The starting design is a 125-residue nanobody against bacterial molybdenum cofactor biosynthesis protein B. It sits across a helical face of the target, using its CDR loops and part of its framework. Every structure and outcome described here is a computational prediction, not a measurement.

Target sequence: MKAGILTVSDRSSRGERKDASGPALRAWLTERGVNAVRIEVVPDEEDRISDVLRKWADEEGFEIILTTGGTGVSPRDVTPDATRKVVERTIPGFGERMRYRSLEKTPTAIVSRAVAGVRKTSLIINLPGSPKGAMENLEAVWDAVPHTVAKIKGDPSDCATA

Starting nanobody, numbered sequentially along the chain: DVQLVESGGGLVQAGGSLRLSCAASGFTVSEWVMYWGRQAPGKGREWVSGIFGEGGFTAYASSVKGRFTISRDNAKNTLYLQMNNLKPEDTALYYCAKDNYGGKTFTSDKPPYYWGQGTQVTVSS

Predicted structure:
């Protein structure tokens, strides 16, 4: 399984802050047997985010694409908007599950605009920008991820038991 | 010029505790993502715990969560692993690692780490 992690952060893209969320997600994935991981950083700019998501899905063959950052309601929070322009279909259950689990911990999770969707054979999931939030949200949905990737790739055989 | 030197390993009975240290030189520990890993006999390397960035967020492998605590002392440029309630399954060579990713693109199935030589932990039943 090949994964891309896209950190969306103005400060990290300018070198003003080291990205901790990308490495946290990579460590989390490595523990679960996902060892082929790319990490890149882009600013909170819709076109920059969209361009990477398209390239990774269309040209690089990533089965899982995770974004971290830019999922709230501030003016520069545009990651869900960029993602919606890229995906061919949305999968509402991922965002619903992540918000439900985050709301058990904090009422401010209600402002999350995170989405998940499919482009070609790639599953794209938006995660919060903090290392803790990103890992907790991914954990909340991870049980569904391998089976979703198999379904996206056209494997008809496995959804009944997992 | 990165150097990582682990210490504090040894033989301990099940249920006991050990504290591992990792003295770092050539870089500032608080500016980088730091890990503890281990390698049991006949097995591959296993990620154990990490401390992430200047904010010091910590995470743990499920097998050690609640028993192990990662910390750092920025004044001494040193990383620690407090290991409590040790089990025979925890027997391994323990090493610290510096993640060389600083916000750059990384495209590999193995993260770029600098590794220490490790310190042996043996837990008897």
């Amino acid at each position: 399984m090949k994964a891309g992690i896209l950190t969306v952060s103005d400060r990290s893209s300018r070198g003003e802050r080291k990205d901790a969320s990308g490495p946290a997600l990579r460590a989390w994935l490595t523990e679960r047997g996902v060892n082929a991981v790319r990490i890149e950083v882009v600013p909170d700019e819709e076109d920059r985010i969209s361009d990477v998501l398209r390239k990774w899905a269309d040209e690089e063959g990533f089965e899982i694409i995770l974004t971290t950052g830019g999922t709230g309601v501030s003016p520069r929070d545009v990651t869900p908007d960029a993602t919606r322009k890229v995906v061919e279909r949305t999968i509402p259950g991922f965002g619903e599950r992540m918000r439900y689990r985050s709301l058990e911990k904090t009422p401010t999770a209600i402002v999350s605009r995170a989405v998940a969707g499919v482009r070609k054979t790639s599953l794209i999931i938006n995660l919060p920008g903090s290392p803790k939030g990103a890992m907790e949200n991914l954990e909340a949905v991870w049980d569904a991820v391998p089976h979703t990737v198999a379904k996206i790739k056209g494997d008809p055989s496995d959804c009944a038991t997992a | 010029d990165v150097q990582l030197v682990e210490s504090g390993g040894g033989l301990v009975q099940a249920g006991g505790s050990l504290r591992l240290s990792c003295a770092a030189s050539g870089f500032t520990v608080s500016e980088w993502v730091m890990y503890w890993g281990r390698q049991a006999p006949g097995k591959g390397r296993e990620w154990v715990s990490g401390i992430f960035g200047e904010g010091g967020f910590t995470a743990y492998a499920s097998s050690v969560k609640g028993r192990f605590t990662i910390s750092r002392d920025n004044a001494k440029n040193t990383l620690y692993l407090q290991m409590n309630n040790l089990k025979p399954e925890d027997t391994a060579l323990y090493y610290c690692a510096k993640d060389n990713y600083g916000g750059k693109t990384f495209t590999s199935d193995k993260p770029p780490y600098y590794w220490g030589q490790g310190t042996q932990v043996t837990v008897s039943s």

In CDR1, W32 rests on target K18 and V33 on target P23. In CDR2, F52 covers target P23 and A24, while F57 and A59 meet the target patch of P131, K132 and M135. Framework W47 lies against target A27 and E31. From CDR3, D99 forms a salt bridge with target R26, and Y101 hydrogen-bonds to target D19 while leaning on P23 and I39. Each variant is made from the best design so far, called the parent sequence, and compared with it.

F106Y adds a hydroxyl to a CDR3 ring that only grazes target I39. The mutation is predicted to strengthen binding and is carried forward. Y106 lies against target R26, V37 and I39, and its backbone pairs with that of I39. Binder K104 and S108 gain backbone hydrogen bonds to target V41 and V37, and binder Y35 bonds to target R26 as binder P111 loses contact with it. The tyrosine appears to settle CDR3 along the edge of a target strand.

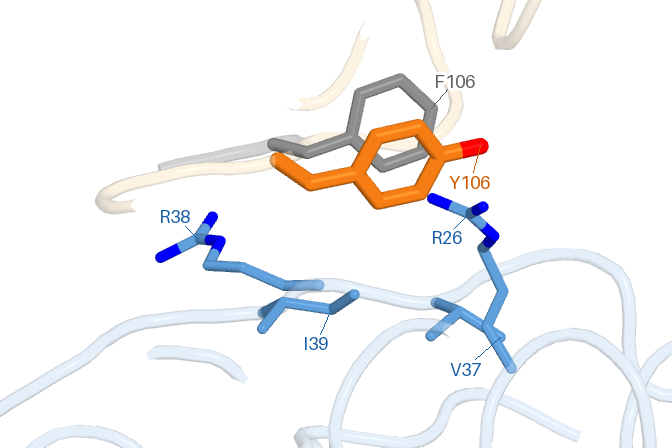
F106Y is shown with the old side chain in gray, the new one in orange, and target R26, V37, R38 and I39 in blue. Each close-up shows one of several predicted models, with close polar atoms joined by dashes; only those that persist from model to model count as bonds in the text.

Y35W/Y106N replaces both tyrosines that contact target R26, one of which also lies along the strand. Predicted binding weakens. W35 has no stable partner, N106 only brushes target R38 and I39, and the backbone bonds from binder K104 and S108 disappear. Losing the ring at 106 could loosen the loop, though the bulkier W35 may contribute.

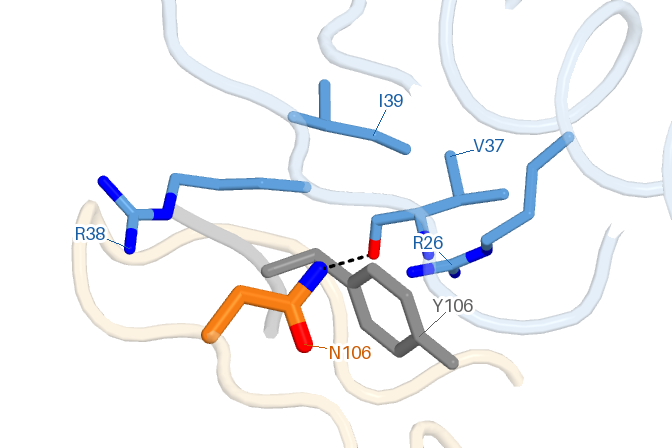
Y106N is shown beside target R26, V37, R38 and I39.

F52M/D99R changes the ring over target P23 and A24 and the acid paired with target R26. The pair is predicted to weaken binding greatly, and the nanobody cannot be placed reliably. An arginine facing R26 would plausibly be repelled, but its effect cannot be separated from the loss of the ring.

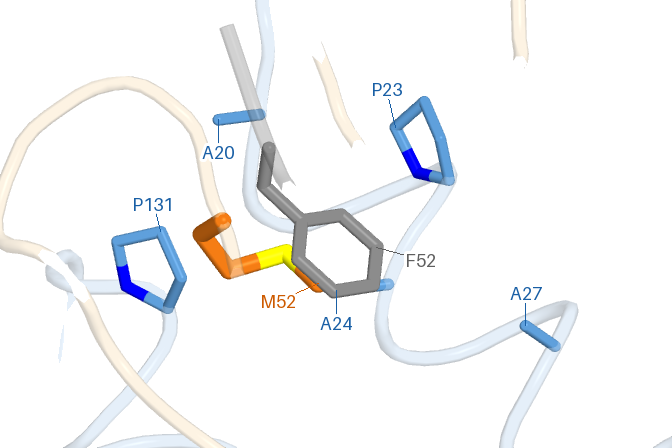
F52M is drawn with target A20, P23, A24, A27 and P131.

T105Y puts a large aromatic in place of a CDR3 threonine that lightly touches target I39 and E40. Modelled binding is much weaker, with no dependable pose. Position 105 lies between residues that pair with the target strand, so its β-branched threonine may help keep the backbone extended.

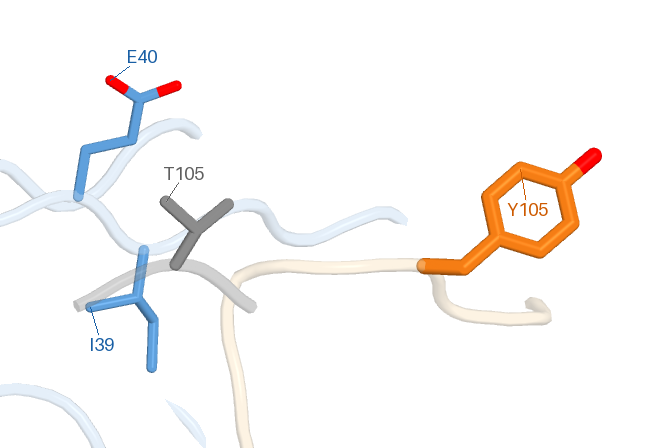
T105Y is overlaid on the parent's pose near target I39 and E40.

E31Q removes the charge from a binder CDR1 residue in marginal contact with target K18. Predicted binding is essentially unchanged, and the parent sequence stays. Q31 is just as peripheral, which suggests that this charge matters little. A hydrogen bond from the binder's S108 side chain to target V37 is lost without evident cost.

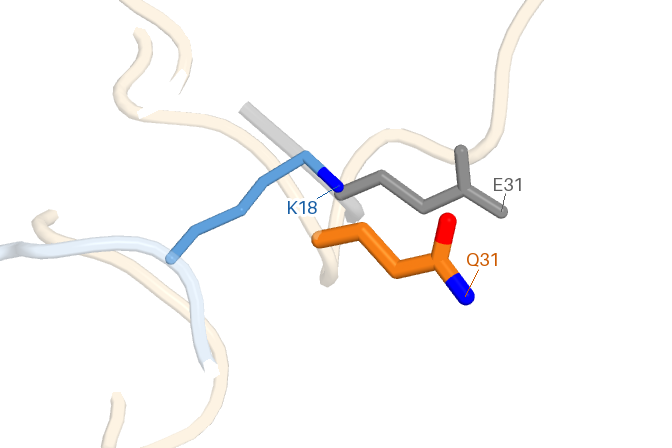
Binder mutation E31Q appears next to target K18.

V33W enlarges the CDR1 side chain resting on target P23. This is predicted to weaken binding. W33 still rests on P23 and the backbone of binder E31 gains a bond to target K18, but binder T107 loses its contact with target R38. The indole may shift the nanobody at the expense of CDR3.

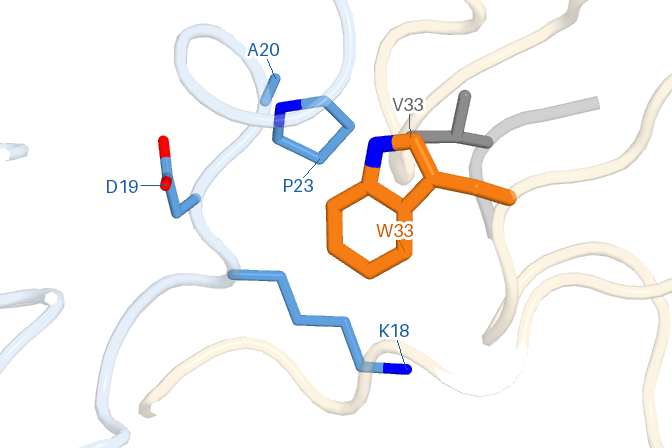
V33W is shown with target K18, D19, A20 and P23.

D99E/Y101V lengthens the acid that pairs with target R26 and shrinks the residue spanning target D19, P23 and I39. The variant is expected to bind more weakly. E99 keeps the salt bridge and reaches P23, but V101 makes no lasting contact. Binder Y35 and Y106 let go of R26, and binder K104 loses its bond to target V41. The missing tyrosine is the likelier cause, although neither mutation is tested alone.

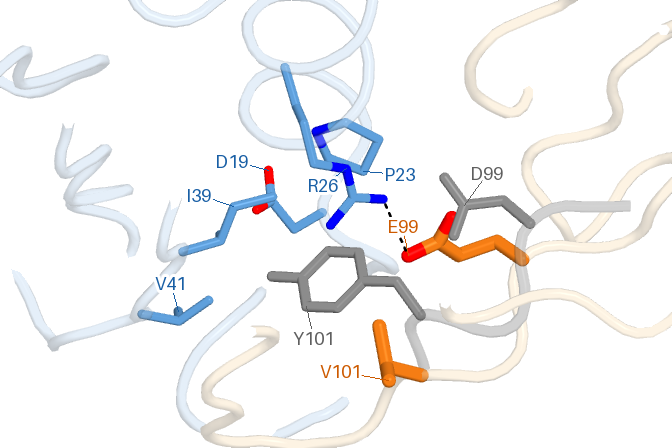
Y101V and D99E are drawn among target D19, P23, R26, I39 and V41.

T105M places a flexible, unbranched side chain where threonine skims target I39 and E40. Computed binding falls sharply, and no reliable complex emerges. Since methionine and tyrosine fare alike, the position probably needs a compact or β-branched residue, a preference its sparse contacts do not explain.

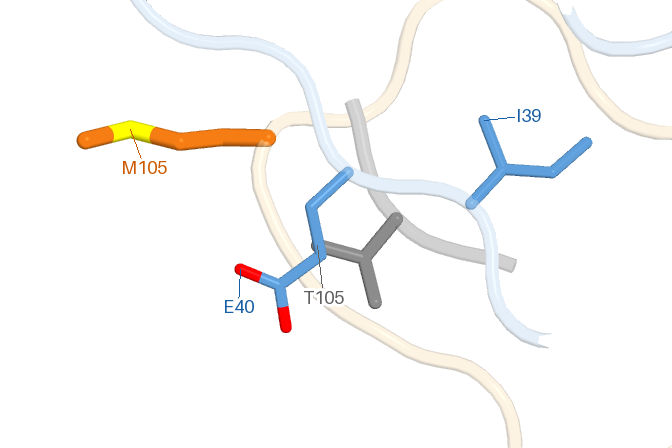
T105M is superimposed on the parent's pose beside target I39 and E40.

K104T/Y106F alters a lysine bonded to the backbones of target S13 and V41, and removes the hydroxyl from the ring on target R26, V37 and I39. Together they are predicted to weaken binding severely, leaving the pose uncertain. Returning to F106 presumably gives up the strand pairing that came with tyrosine, and T104 may add to the loss.

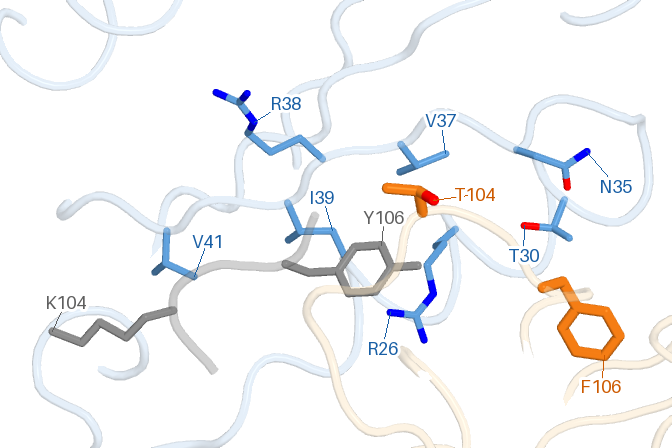
Y106F and K104T are laid onto the parent's pose near target R26, V37, I39 and V41.

E31D/K104M shortens the binder acid near target K18 and replaces the same lysine, which bonds to target S13 and V41. The prediction is weaker binding. D31 remains peripheral, while M104 loses those bonds and only grazes target I39. Binder Y106, T107 and S108 also lose strand contacts, a pattern that points to position 104 without isolating it.

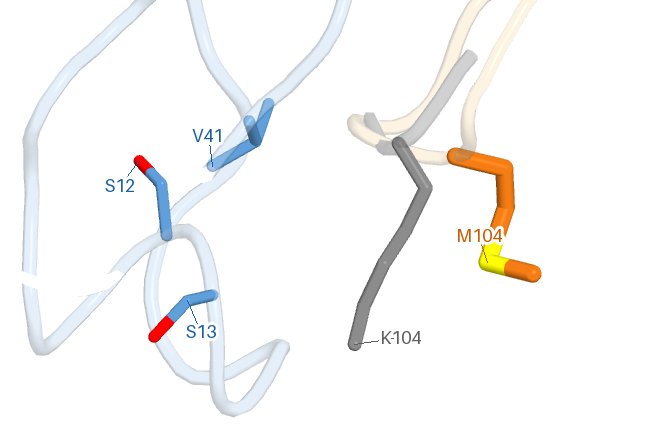
K104M is shown with target S12, S13 and V41.

V33S/F57D makes two hydrophobic residues polar: the valine on target P23 and the phenylalanine on target P131, K132 and M135. The pair is predicted to strengthen binding greatly, and this variant becomes the parent sequence. S33 only brushes target A20 and P23. D57 stays against P131 and K132 and hydrogen-bonds to the K132 backbone, while binder F52 gains contact with target A27 and M135. Smaller neighbours may let F52 seat more fully, and an acid should suit the nearby lysine, but the credit belongs to both mutations together.

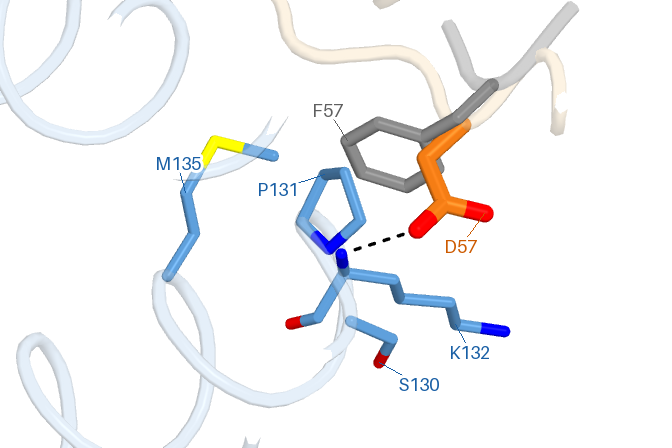
F57D is drawn against target S130, P131, K132 and M135.

S33G/G53S removes the serine side chain near target A20 and P23 and adds one to a CDR2 glycine that just reaches A20. Predicted binding drops steeply, and no trustworthy pose remains. There may be no room for a side chain at 53, or glycine at 33 may make CDR1 too flexible.

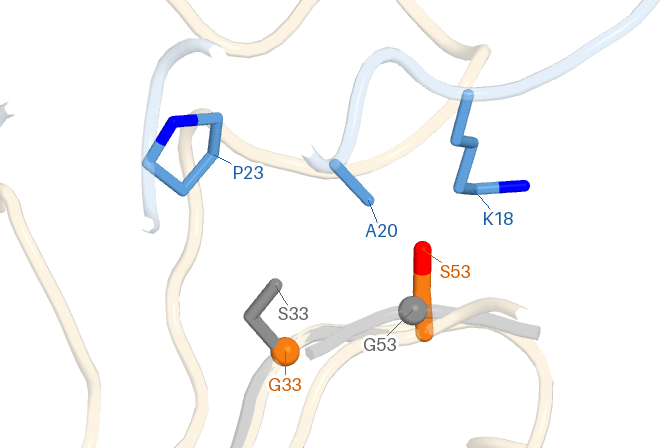
G53S and S33G are overlaid on the parent's pose with target K18, A20 and P23.

S33H/D57F enlarges that serine near target A20 and P23 and restores phenylalanine where aspartate bonds to target K132. Modelled binding stays about level, so neither mutation is kept. H33 contacts target K18, A20 and P23 and bonds to the D19 backbone, and F57 regains target M135. However, binder F52 withdraws from target A27, P131 and M135, and the gains and losses seem to cancel.

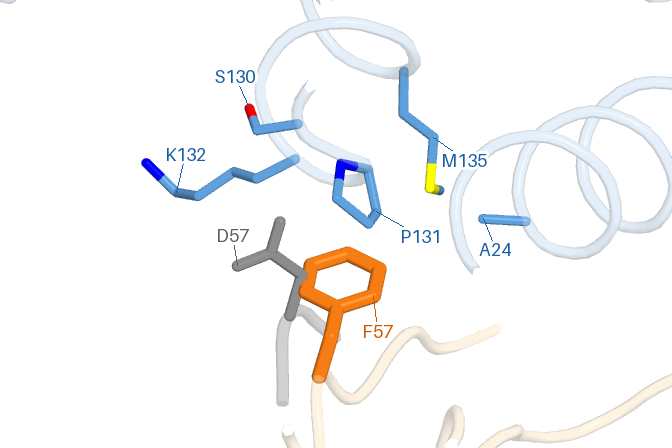
D57F appears with target A24, S130, P131, K132 and M135.

F52I/T105R replaces the ring that now spans target P23, A24, A27, P131 and M135, along with the threonine beside target I39 and E40. This is predicted to weaken binding greatly, and the complex has no well-defined arrangement. Isoleucine probably cannot cover the same surface, although the other replacements of T105 suggest that R105 alone could account for the result.

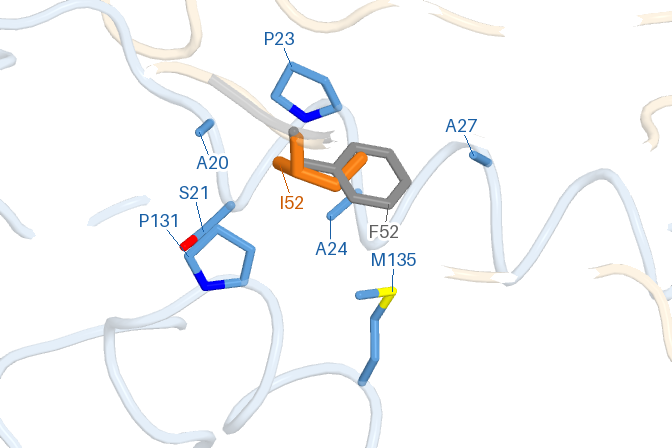
F52I is laid onto the parent's pose among target P23, A24, A27, P131 and M135.

K104W/D109L makes two charged CDR3 residues hydrophobic. In the current parent sequence, K104 lightly touches target I39, E40 and V41, and D109 skims target N35 and A36. Binding is predicted to be much weaker. W104 lies against target G15, L109 barely reaches target V37 and R38, and binder Y106 loses both its contact with target R26 and its backbone bond to I39. The new side chains seem to draw CDR3 off the strand.

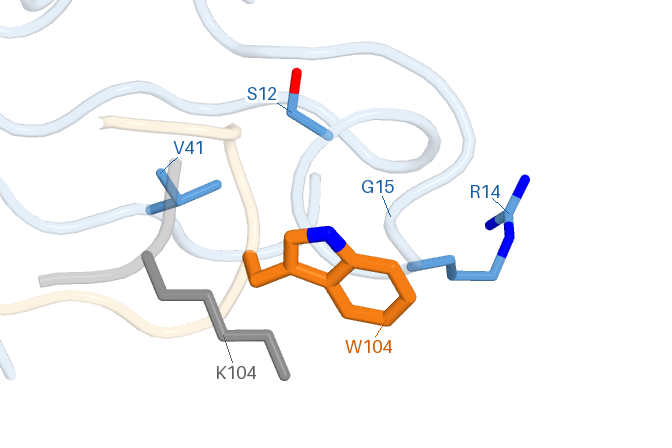
K104W is shown near target S12, R14, G15 and V41.

F52M/Y106K puts flexible chains in place of the ring bridging the target's P23 and P131 helices and the ring on target R26, V37 and I39. A large loss in predicted binding follows, with no credible placement of the nanobody. Both rings are plausible anchors, and K106 would bring positive charge near R26, but the separate costs are unknown.

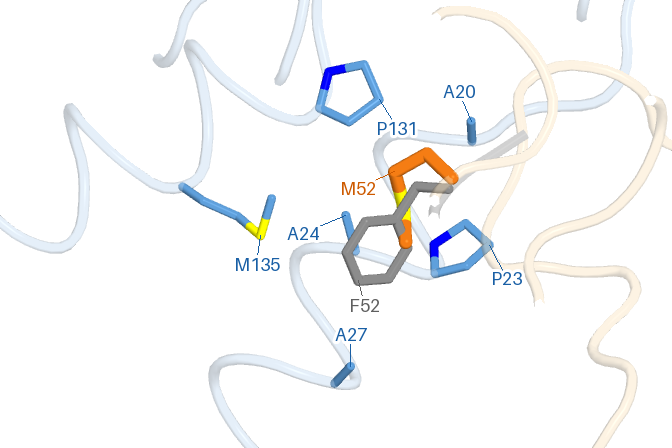
F52M is superimposed on the parent's pose with target P23, A24, A27, P131 and M135.

S108E introduces an acid at a CDR3 position whose backbone pairs with target V37. It is predicted to weaken binding, and the parent sequence is retained. The backbone bond is gone and E108 only grazes target K2 and V37, so the glutamate apparently gives up an interaction without securing a replacement.

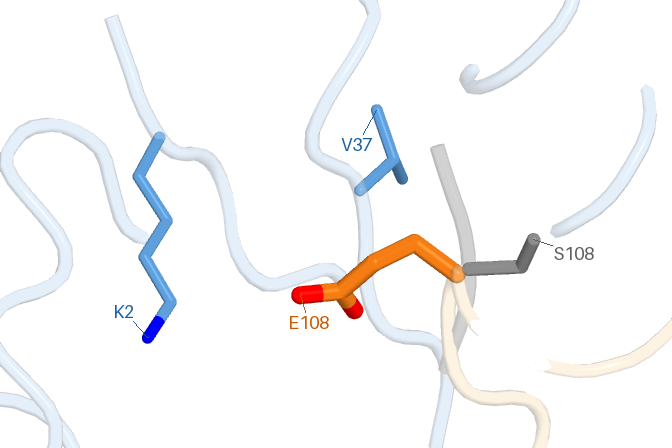
S108E is drawn beside target K2 and V37.

G102D/S108E combines that replacement of the serine paired with target V37 with an aspartate at a CDR3 glycine that has no regular target contact. The combination is predicted to strengthen binding greatly and is kept. E108 now forms salt bridges with target K2 and R38 and lies along A36, V37 and R38, while binder S33 settles onto target P23. D102 itself only brushes target K18. Adding it reverses the outcome of S108E, perhaps by restricting the loop or through attraction to K18, but its direct contacts do not explain the gain and it is never tested alone.

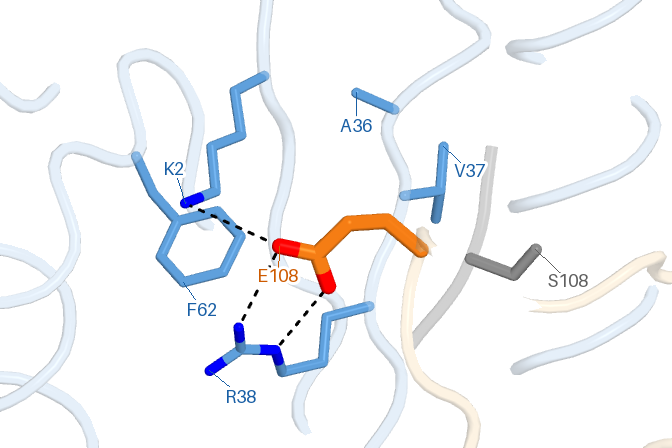
S108E is shown with target K2, A36, V37, R38 and F62.

The best design overall is V33S/F57D/G102D/F106Y/S108E. It is predicted to bind much more strongly than the starting design, and its interface is modelled with confidence.

Final sequence: DVQLVESGGGLVQAGGSLRLSCAASGFTVSEWSMYWGRQAPGKGREWVSGIFGEGGDTAYASSVKGRFTISRDNAKNTLYLQMNNLKPEDTALYYCAKDNYDGKTYTEDKPPYYWGQGTQVTVSS

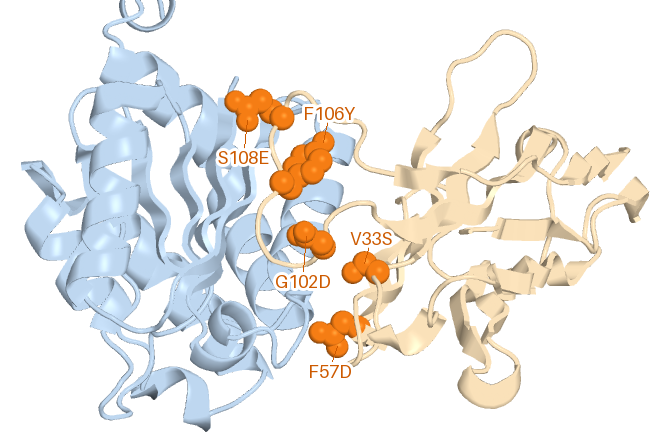
The whole final complex shows the target in pale blue and the binder in pale orange, with side chains that differ from the start as orange spheres.

The predictions favor a binder that covers the target's helical face while running CDR3 along the target strand from V37 to V41. Aromatic residues carry the core: binder F52 bridges the helices, Y101 spans target D19, P23 and I39, and Y106 joins target R26 to the strand, where tyrosine is preferred over phenylalanine. Acids suit the surrounding basic residues, with binder D99 at target R26, D57 beside target K132, and E108 at target K2 and R38. D57 is favored together with a small serine at 33, and E108 only together with D102.

The predictions also favor keeping binder T105 and K104, which appear to support the strand pairing, and possibly G53. They argue against large side chains at 105, tryptophan at 33, and combinations that remove the core aromatics or put positive charge near target R26. A lightly contacting CDR3 residue should not be assumed free to change, because it may hold the loop in the shape that this strand requires.